# Minibinder variants against a halobacterial ArsR family regulator

The target is an ArsR family transcriptional regulator from Halobacteria, possibly a single domain of the full protein. Its binding site is an arginine-rich surface formed mainly by helices and loops, with some acidic and hydrophobic residues.

Target sequence: MTTDHHESDVGSSLDAMFDVLSHRYRRRILVEVYRRTDRRRRSAFRVEAFSTRDELPEACRVRLHHVHLPKLAAAGFITWDRERGVVDRGPRFREIEPAIRLLHDNREKLPDDWL

Starting minibinder, 94 residues: MSRASLEVVKIRARLPTGELREVYEIEFYDGDIMEAGAKFPVDEPKEEVVELLEEVKEQLRGNPALAELAEAAIDVFRELSVEEAVRELRRRYQ

Predicted structure:
């Protein structure tokens, strides 16, 4: 029981991690949250600030709000205040952070559609 | 301490073309929350940076203190080269 909670949470967190990482926009959101981690007091951002005018067409923005943000929030990797439109680190972000750090620090080595 | 602030960072970002470039990001904060930002390659013509910042200022119309910072940034980019403007904004606000 004691080790089961730890090991089960880690194993379940790994499966949840790969599931959220399966989509480019979720990877980009998590990298944005990670990039602001060293600036902890400024890790929160309004969803609209995440996009540039050429990066999020209306269809992509709809899926961001209806699919990607809910999925990341349900997994605990972000918090999402729908009323304020604000995203921040979630209670389980530290579990995915090593994977996000690897993606961020090695982006030159990654295929261009990964981030 | 003022709630409204501006910060300029240089990051590596992938453009929609797939090209990885050095970009400046001008970040507008209300307290700890980034309310808006402008990203542009470090070699972006300043006229394009001004146009982008005008859009950001419109985004910020509900936050007069941040809209004033966006207008100040616009004025700086109109008068100076991009590199000089970035240095000036950092001097004023960071």

The binder initially meets this site through three strands and part of its first helix. Each variant adds mutations to the best design so far. All structures and binding effects are computational predictions, and none has been measured.

## The binder's strands and the arginine-rich face

The E7N/Y29R variant underperforms the starting design in silico by a wide margin. Originally, binder E7 forms a salt bridge with target R42, while binder Y29 rests against that arginine and hydrogen-bonds to target R36. The variant has no reliable pose, but removing an acid and adding a base plausibly suits this positive surface poorly.

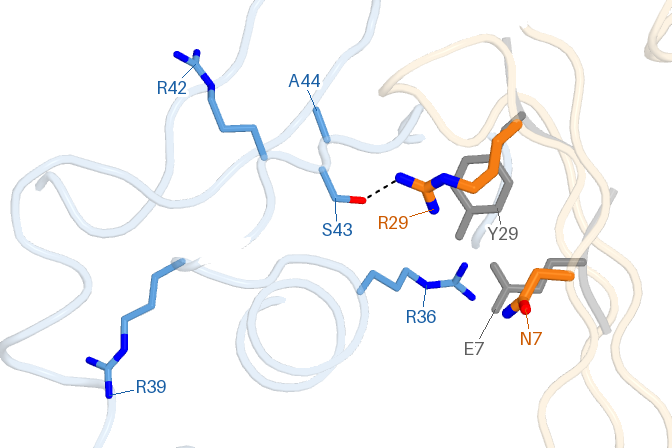
Binder Y29R and E7N near target R36, R39 and R42, with old side chains gray, new ones orange and target residues blue. Throughout, dashed lines are the polar contacts of just the one model drawn; the text counts only contacts that most of the models share.

With L20N and I33Y, predicted affinity is far lower. In the starting design, binder L20 lies against target R107 and E108, and binder I33 against target F45 and V86. Added polarity or bulk may disturb this packing, although the modelled complex is too uncertain to show how.

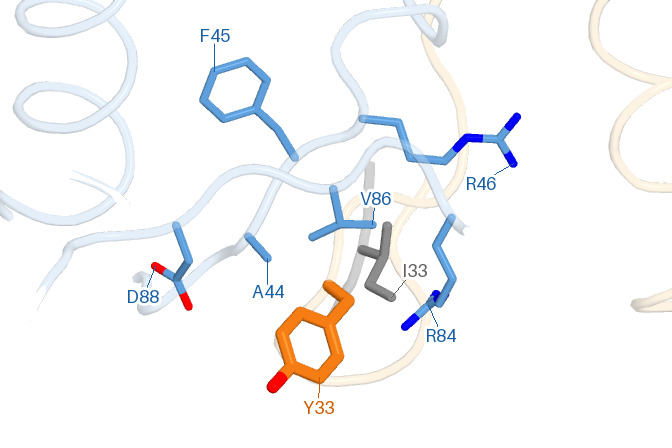
Binder I33Y with target F45, R84 and V86.

K39R with E48M outperforms the starting design in silico, and both mutations are carried forward. Binder K39 touches target T52, whereas the new arginine lies against target R53 and forms a salt bridge with D54, despite nearby positive charge from target R35 and R53. Binder E25 also gains a salt bridge to target R53. Binder position 48 goes from marginal contact to no steady contact, so K39R is the likelier contributor, though it is not tested alone.

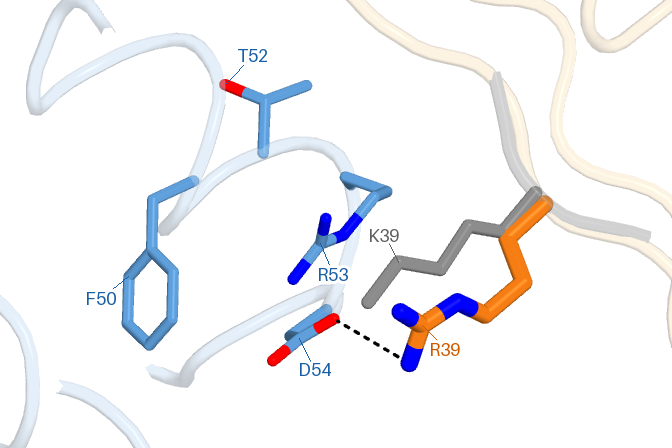
Binder K39R beside target T52, R53 and D54.

L20D with E35Q falls far below the best design so far in predicted affinity. The mutations put an acid where binder L20 meets target R107 and E108, and remove the charge pairing binder E35 with target R46. No dependable pose emerges, but repulsion from target E108 is one possible cause.

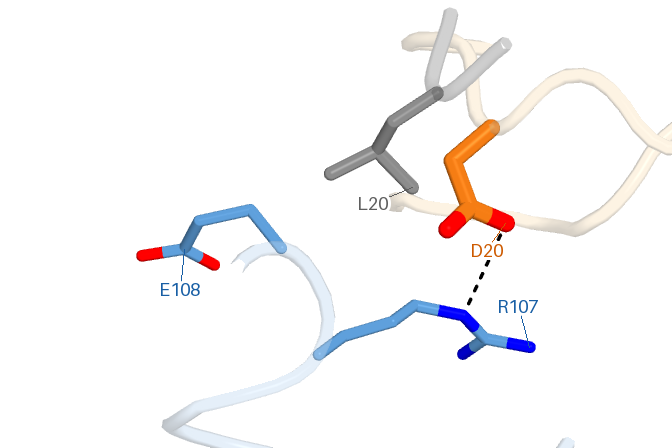
Binder L20D with target R107 and E108.

## The third strand and its neighbours

Predicted affinity is lower for G37W with R39E. Binder G37 only grazes the target, whereas tryptophan contacts target E32, F45, A49, F50 and R53. Binder position 39 gains a salt bridge to target R35 but gives up its contacts with target R53 and D54, and binder R12 loses its backbone hydrogen bond to target R107. The added packing apparently fails to offset the losses.

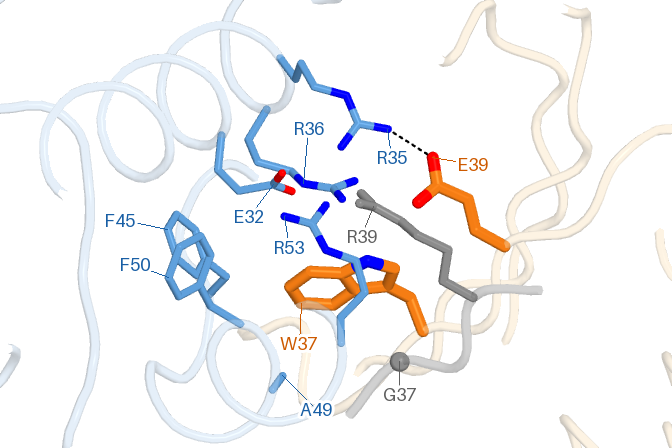
Binder G37W and R39E among target E32, R35, F45, F50 and R53.

The M34Q/R39E variant strongly underperforms in silico and cannot be placed reliably on the target. Binder M34 normally lies against target R36 and F45 while its backbone hydrogen-bonds to that of target A44 and R46. A polar replacement may weaken this packing, and the charge reversal removes the binder arginine paired with target D54.

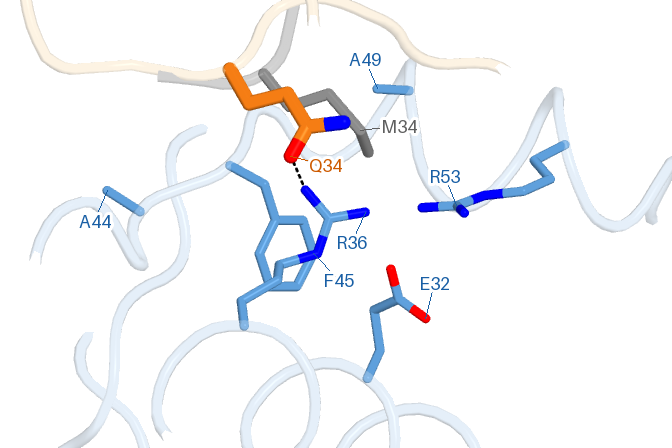
Binder M34Q near target R36, A44 and F45.

Y29I with M34Q also gives much lower predicted affinity. Binder Q34 keeps methionine's packing partners and backbone bonds, and adds hydrogen bonding to target R36. However, binder I29 loses tyrosine's hydrogen bond and packing with that arginine, binder I33 leaves target F45, and binder E25 leaves target R53. The new polar contacts seem a poor exchange, though neither mutation can be blamed alone.

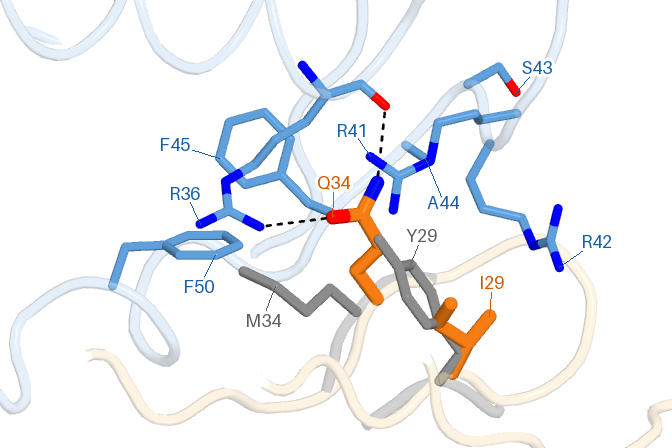
Binder M34Q and Y29I with target R36, R42 and F45.

V9I and E35Y together raise predicted affinity, and both are retained. Binder position 9 only skims target R35 and R39 with either side chain. Binder Y35 still lies against target R46 but lacks glutamate's salt bridge. An aromatic ring can interact favorably with arginine, yet the contacts do not clearly explain the gain.

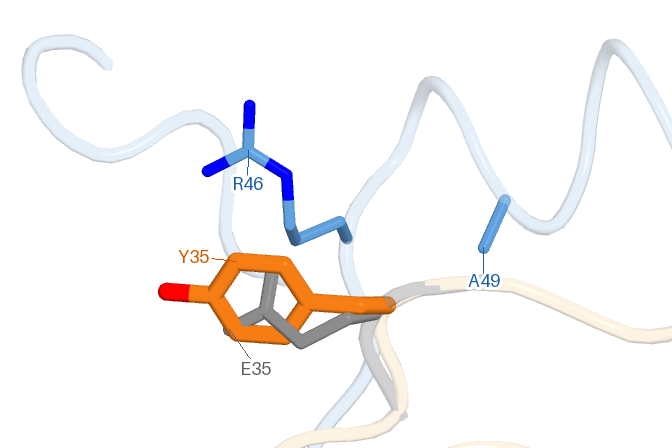
Binder E35Y beside target R46 and A49.

Combining D32Y with I33Q sharply lowers predicted affinity and leaves the pose unresolved. In the best design so far, binder D32 sits in a loop against target R41 and R42, and binder I33 covers target F45 and V86. The pair probably sacrifices both charge complementarity and hydrophobic packing.

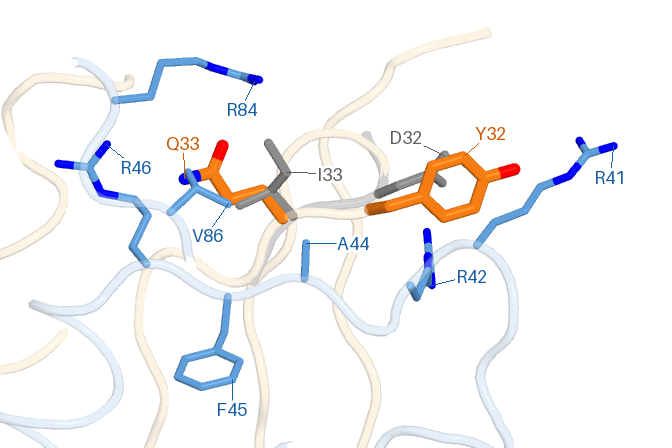
Binder I33Q and D32Y, overlaid on the earlier design's pose, near target R41, R42, F45 and V86.

## The second strand and the adjoining loop

E27N with D32S underperforms severely in silico. Binder E27 forms salt bridges with target R35, R36 and R39, and binder D32 adjoins target R41 and R42. The variant's contacts cannot be assigned, but neutralizing both acids would be expected to weaken attraction to this arginine cluster.

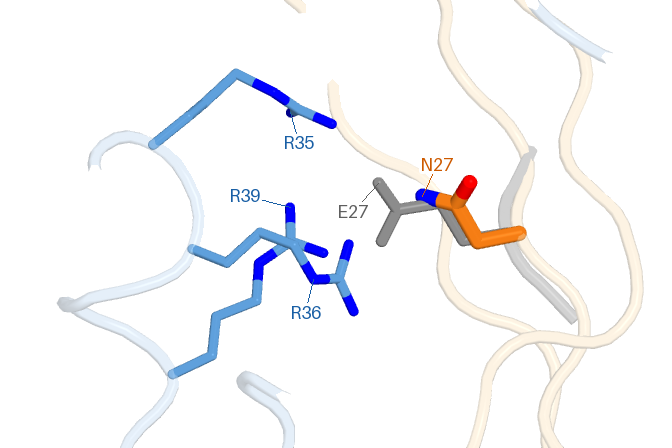
Binder E27N, overlaid on the earlier design's pose, with target R35, R36 and R39.

The L20F/M48E variant has higher predicted affinity and becomes the best design so far. Binder F20 contacts target R107 and E108, as leucine does, and its ring may cover their aliphatic portions more fully. M48E restores the original glutamate, with no steady target contact before or after. The gain comes despite loss of the salt bridge between binder R39 and target D54, and neither mutation's share is isolated.

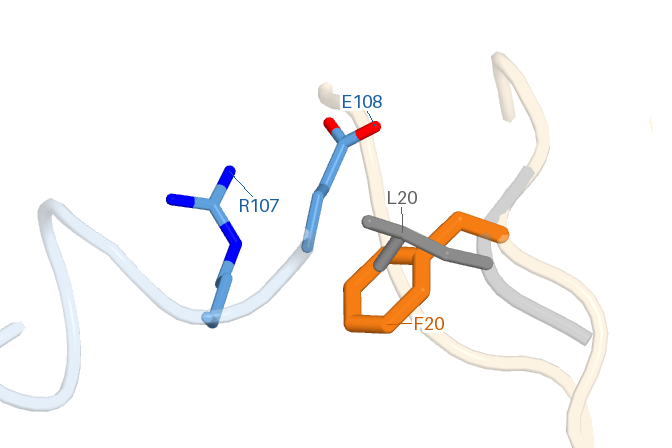
Binder L20F next to target R107 and E108.

D32E with Q59K lowers predicted affinity. The longer acid at binder position 32 keeps aspartate's salt bridge to target R41 but no longer lies against target R42, which also loses its backbone hydrogen bond with binder G31. In the binder's first helix, K59 retains glutamine's contact with target T52 but not E48. Conserving the loop's charge may be insufficient to preserve its fit.

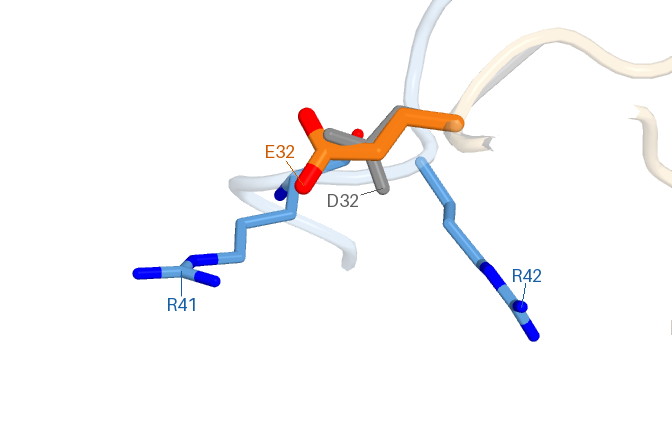
Binder D32E beside target R41 and R42.

For Y29N with M34D, predicted affinity is far lower, and no trustworthy pose is found. Binder Y29 otherwise hydrogen-bonds to target R36 and R39 and rests on target R42. Asparagine may be too short to do the same, while aspartate seems a poor substitute for binder M34 against target F45.

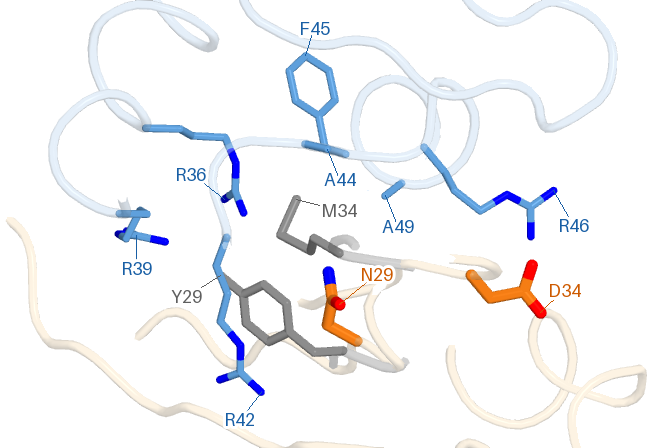
Binder M34D and Y29N, overlaid on the earlier design's pose, near target R36, R39, R42 and F45.

The E25D/M34L variant underperforms in silico. Binder L34 preserves methionine's packing and backbone bonds and also touches target A49. Binder D25, however, loses glutamate's salt bridges to target R35 and R53, and binder D32 separates from target R41. The shorter acid's limited reach is a plausible cause, although leucine may contribute.

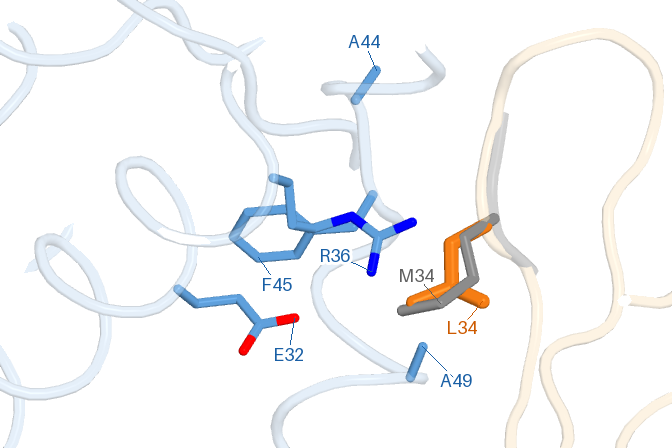
Binder M34L with target R36, A44, F45 and A49.

## The third strand and the contacts near target R107

I33D with R39L greatly reduces predicted affinity. The first mutation puts a charge where binder I33 meets the hydrophobic target residues F45 and V86, and the second replaces the arginine lying against target R53. Burying aspartate is probably costly, but the variant's placement is too uncertain to confirm this.

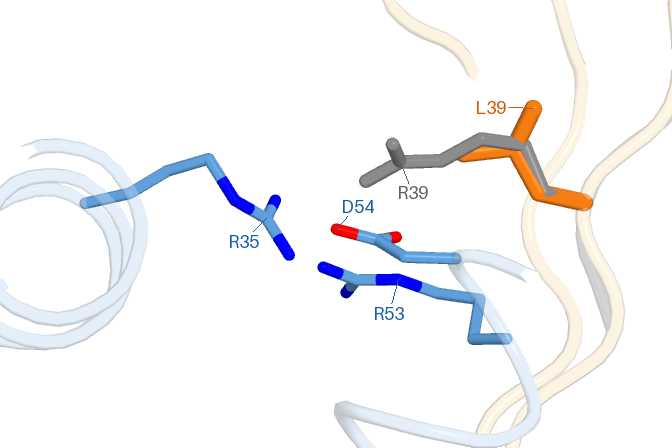
Binder R39L, overlaid on the earlier design's pose, with target R35, R53 and D54.

P16E with A36F underperforms the best design so far in silico. Binder P16 rests against target E55, so glutamate there brings like charges together. Binder A36 scarcely reaches target A49, whereas phenylalanine contacts target T52, which in turn loses its contact with binder Q59. The variant may therefore incur repulsion while merely exchanging packing partners.

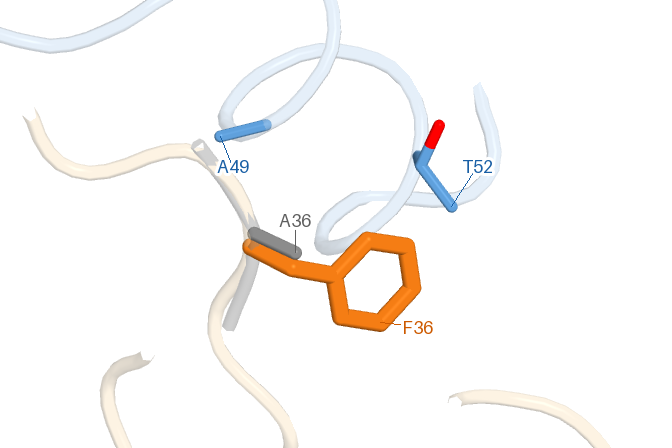
Binder A36F near target A49 and T52.

Predicted affinity drops steeply with R12Y and I33M, and the binding mode is undetermined. Binder R12 normally makes a backbone hydrogen bond to target R107 and a salt bridge to target E108, which tyrosine cannot form. Methionine keeps binder position 33 hydrophobic but may fit target F45 and V86 less well than branched isoleucine.

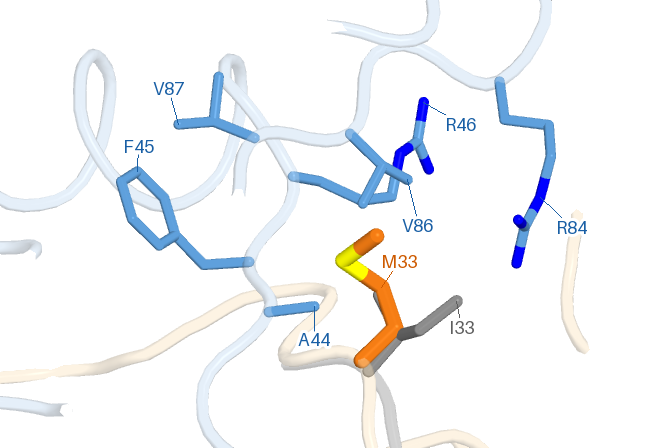
Binder I33M, overlaid on the earlier design's pose, beside target F45, R84 and V86.

The P16A/F20Q variant has lower predicted affinity. Binder A16 loses proline's contact with target E55, and binder Q20 touches target R107 but no longer E108. Binder R12 also loses its backbone hydrogen bond to target R107 and its packing against target E108, suggesting that this part of the interface loosens.

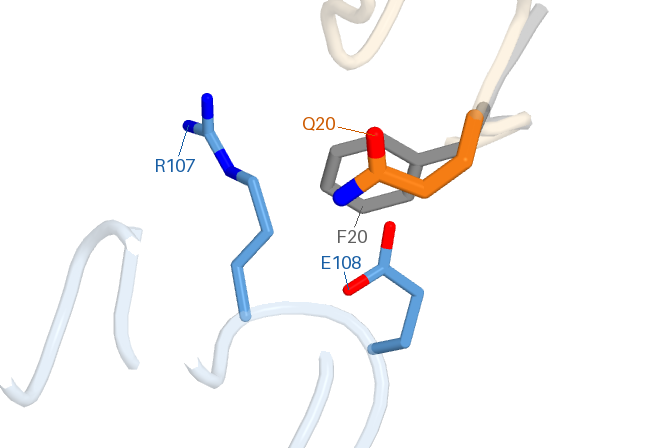
Binder F20Q with target R107 and E108.

F20N with R39E underperforms by a large margin in silico. Binder N20 only brushes target R107 and E108, where phenylalanine packs, and binder E39 retains little of arginine's contact with target R53. Binder R12 loses its hold on target R107 and E108, including the salt bridge, so position 20 may help support it.

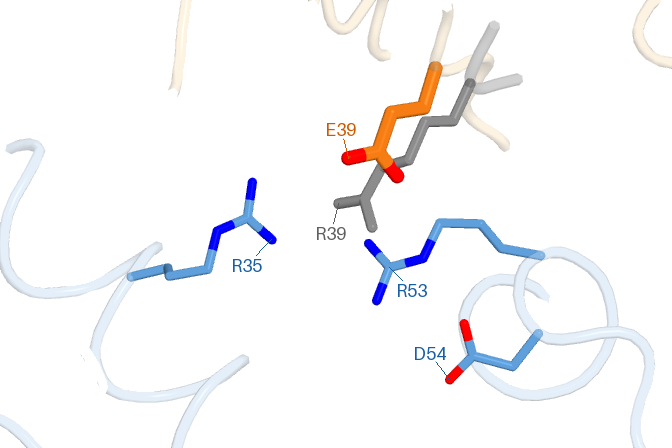
Binder R39E near target R35, R53 and D54.

## The whole interface

The overall best design is the one reached with L20F/M48E. It differs from the start by V9I, L20F, E35Y and K39R, its predicted affinity is far higher, and its interface is modelled with confidence.

Final sequence: MSRASLEVIKIRARLPTGEFREVYEIEFYDGDIMYAGARFPVDEPKEEVVELLEEVKEQLRGNPALAELAEAAIDVFRELSVEEAVRELRRRYQ

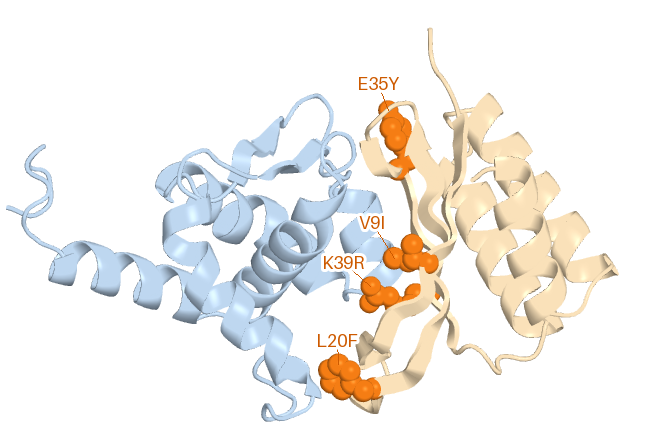
The final complex, with the target pale blue, the binder pale orange and side chains that differ from the start as orange spheres.

Because mutations come in pairs, preferences at single positions remain inferences. The predictions favor acids facing the target's arginines: binder E7 at target R42, binder E25 at target R35 and R53, binder E27 at target R35, R36 and R39, and binder D32 at target R41. Length appears to matter, with glutamate favored at position 25 and aspartate at 32. Binder Y29 adds hydrogen bonding and aromatic packing in the same cluster.

On the third strand, the predictions favor hydrophobic binder I33 and M34 over target F45, with backbone pairing to target A44 and R46. They also favor binder Y35 against target R46 and, despite the like charge, binder R39 against target R53. Target R107 and E108 appear best served by a large nonpolar residue at binder position 20, together with binder R12.

The changes to avoid, by these predictions, are neutralizing binder E7, E27 or D32, replacing Y29, putting polar side chains at binder positions 20, 33 or 34, and introducing acids at binder positions 16 or 39. Extra bulk at binder positions 36 or 37 adds contacts, but brings no predicted benefit in the combinations tried.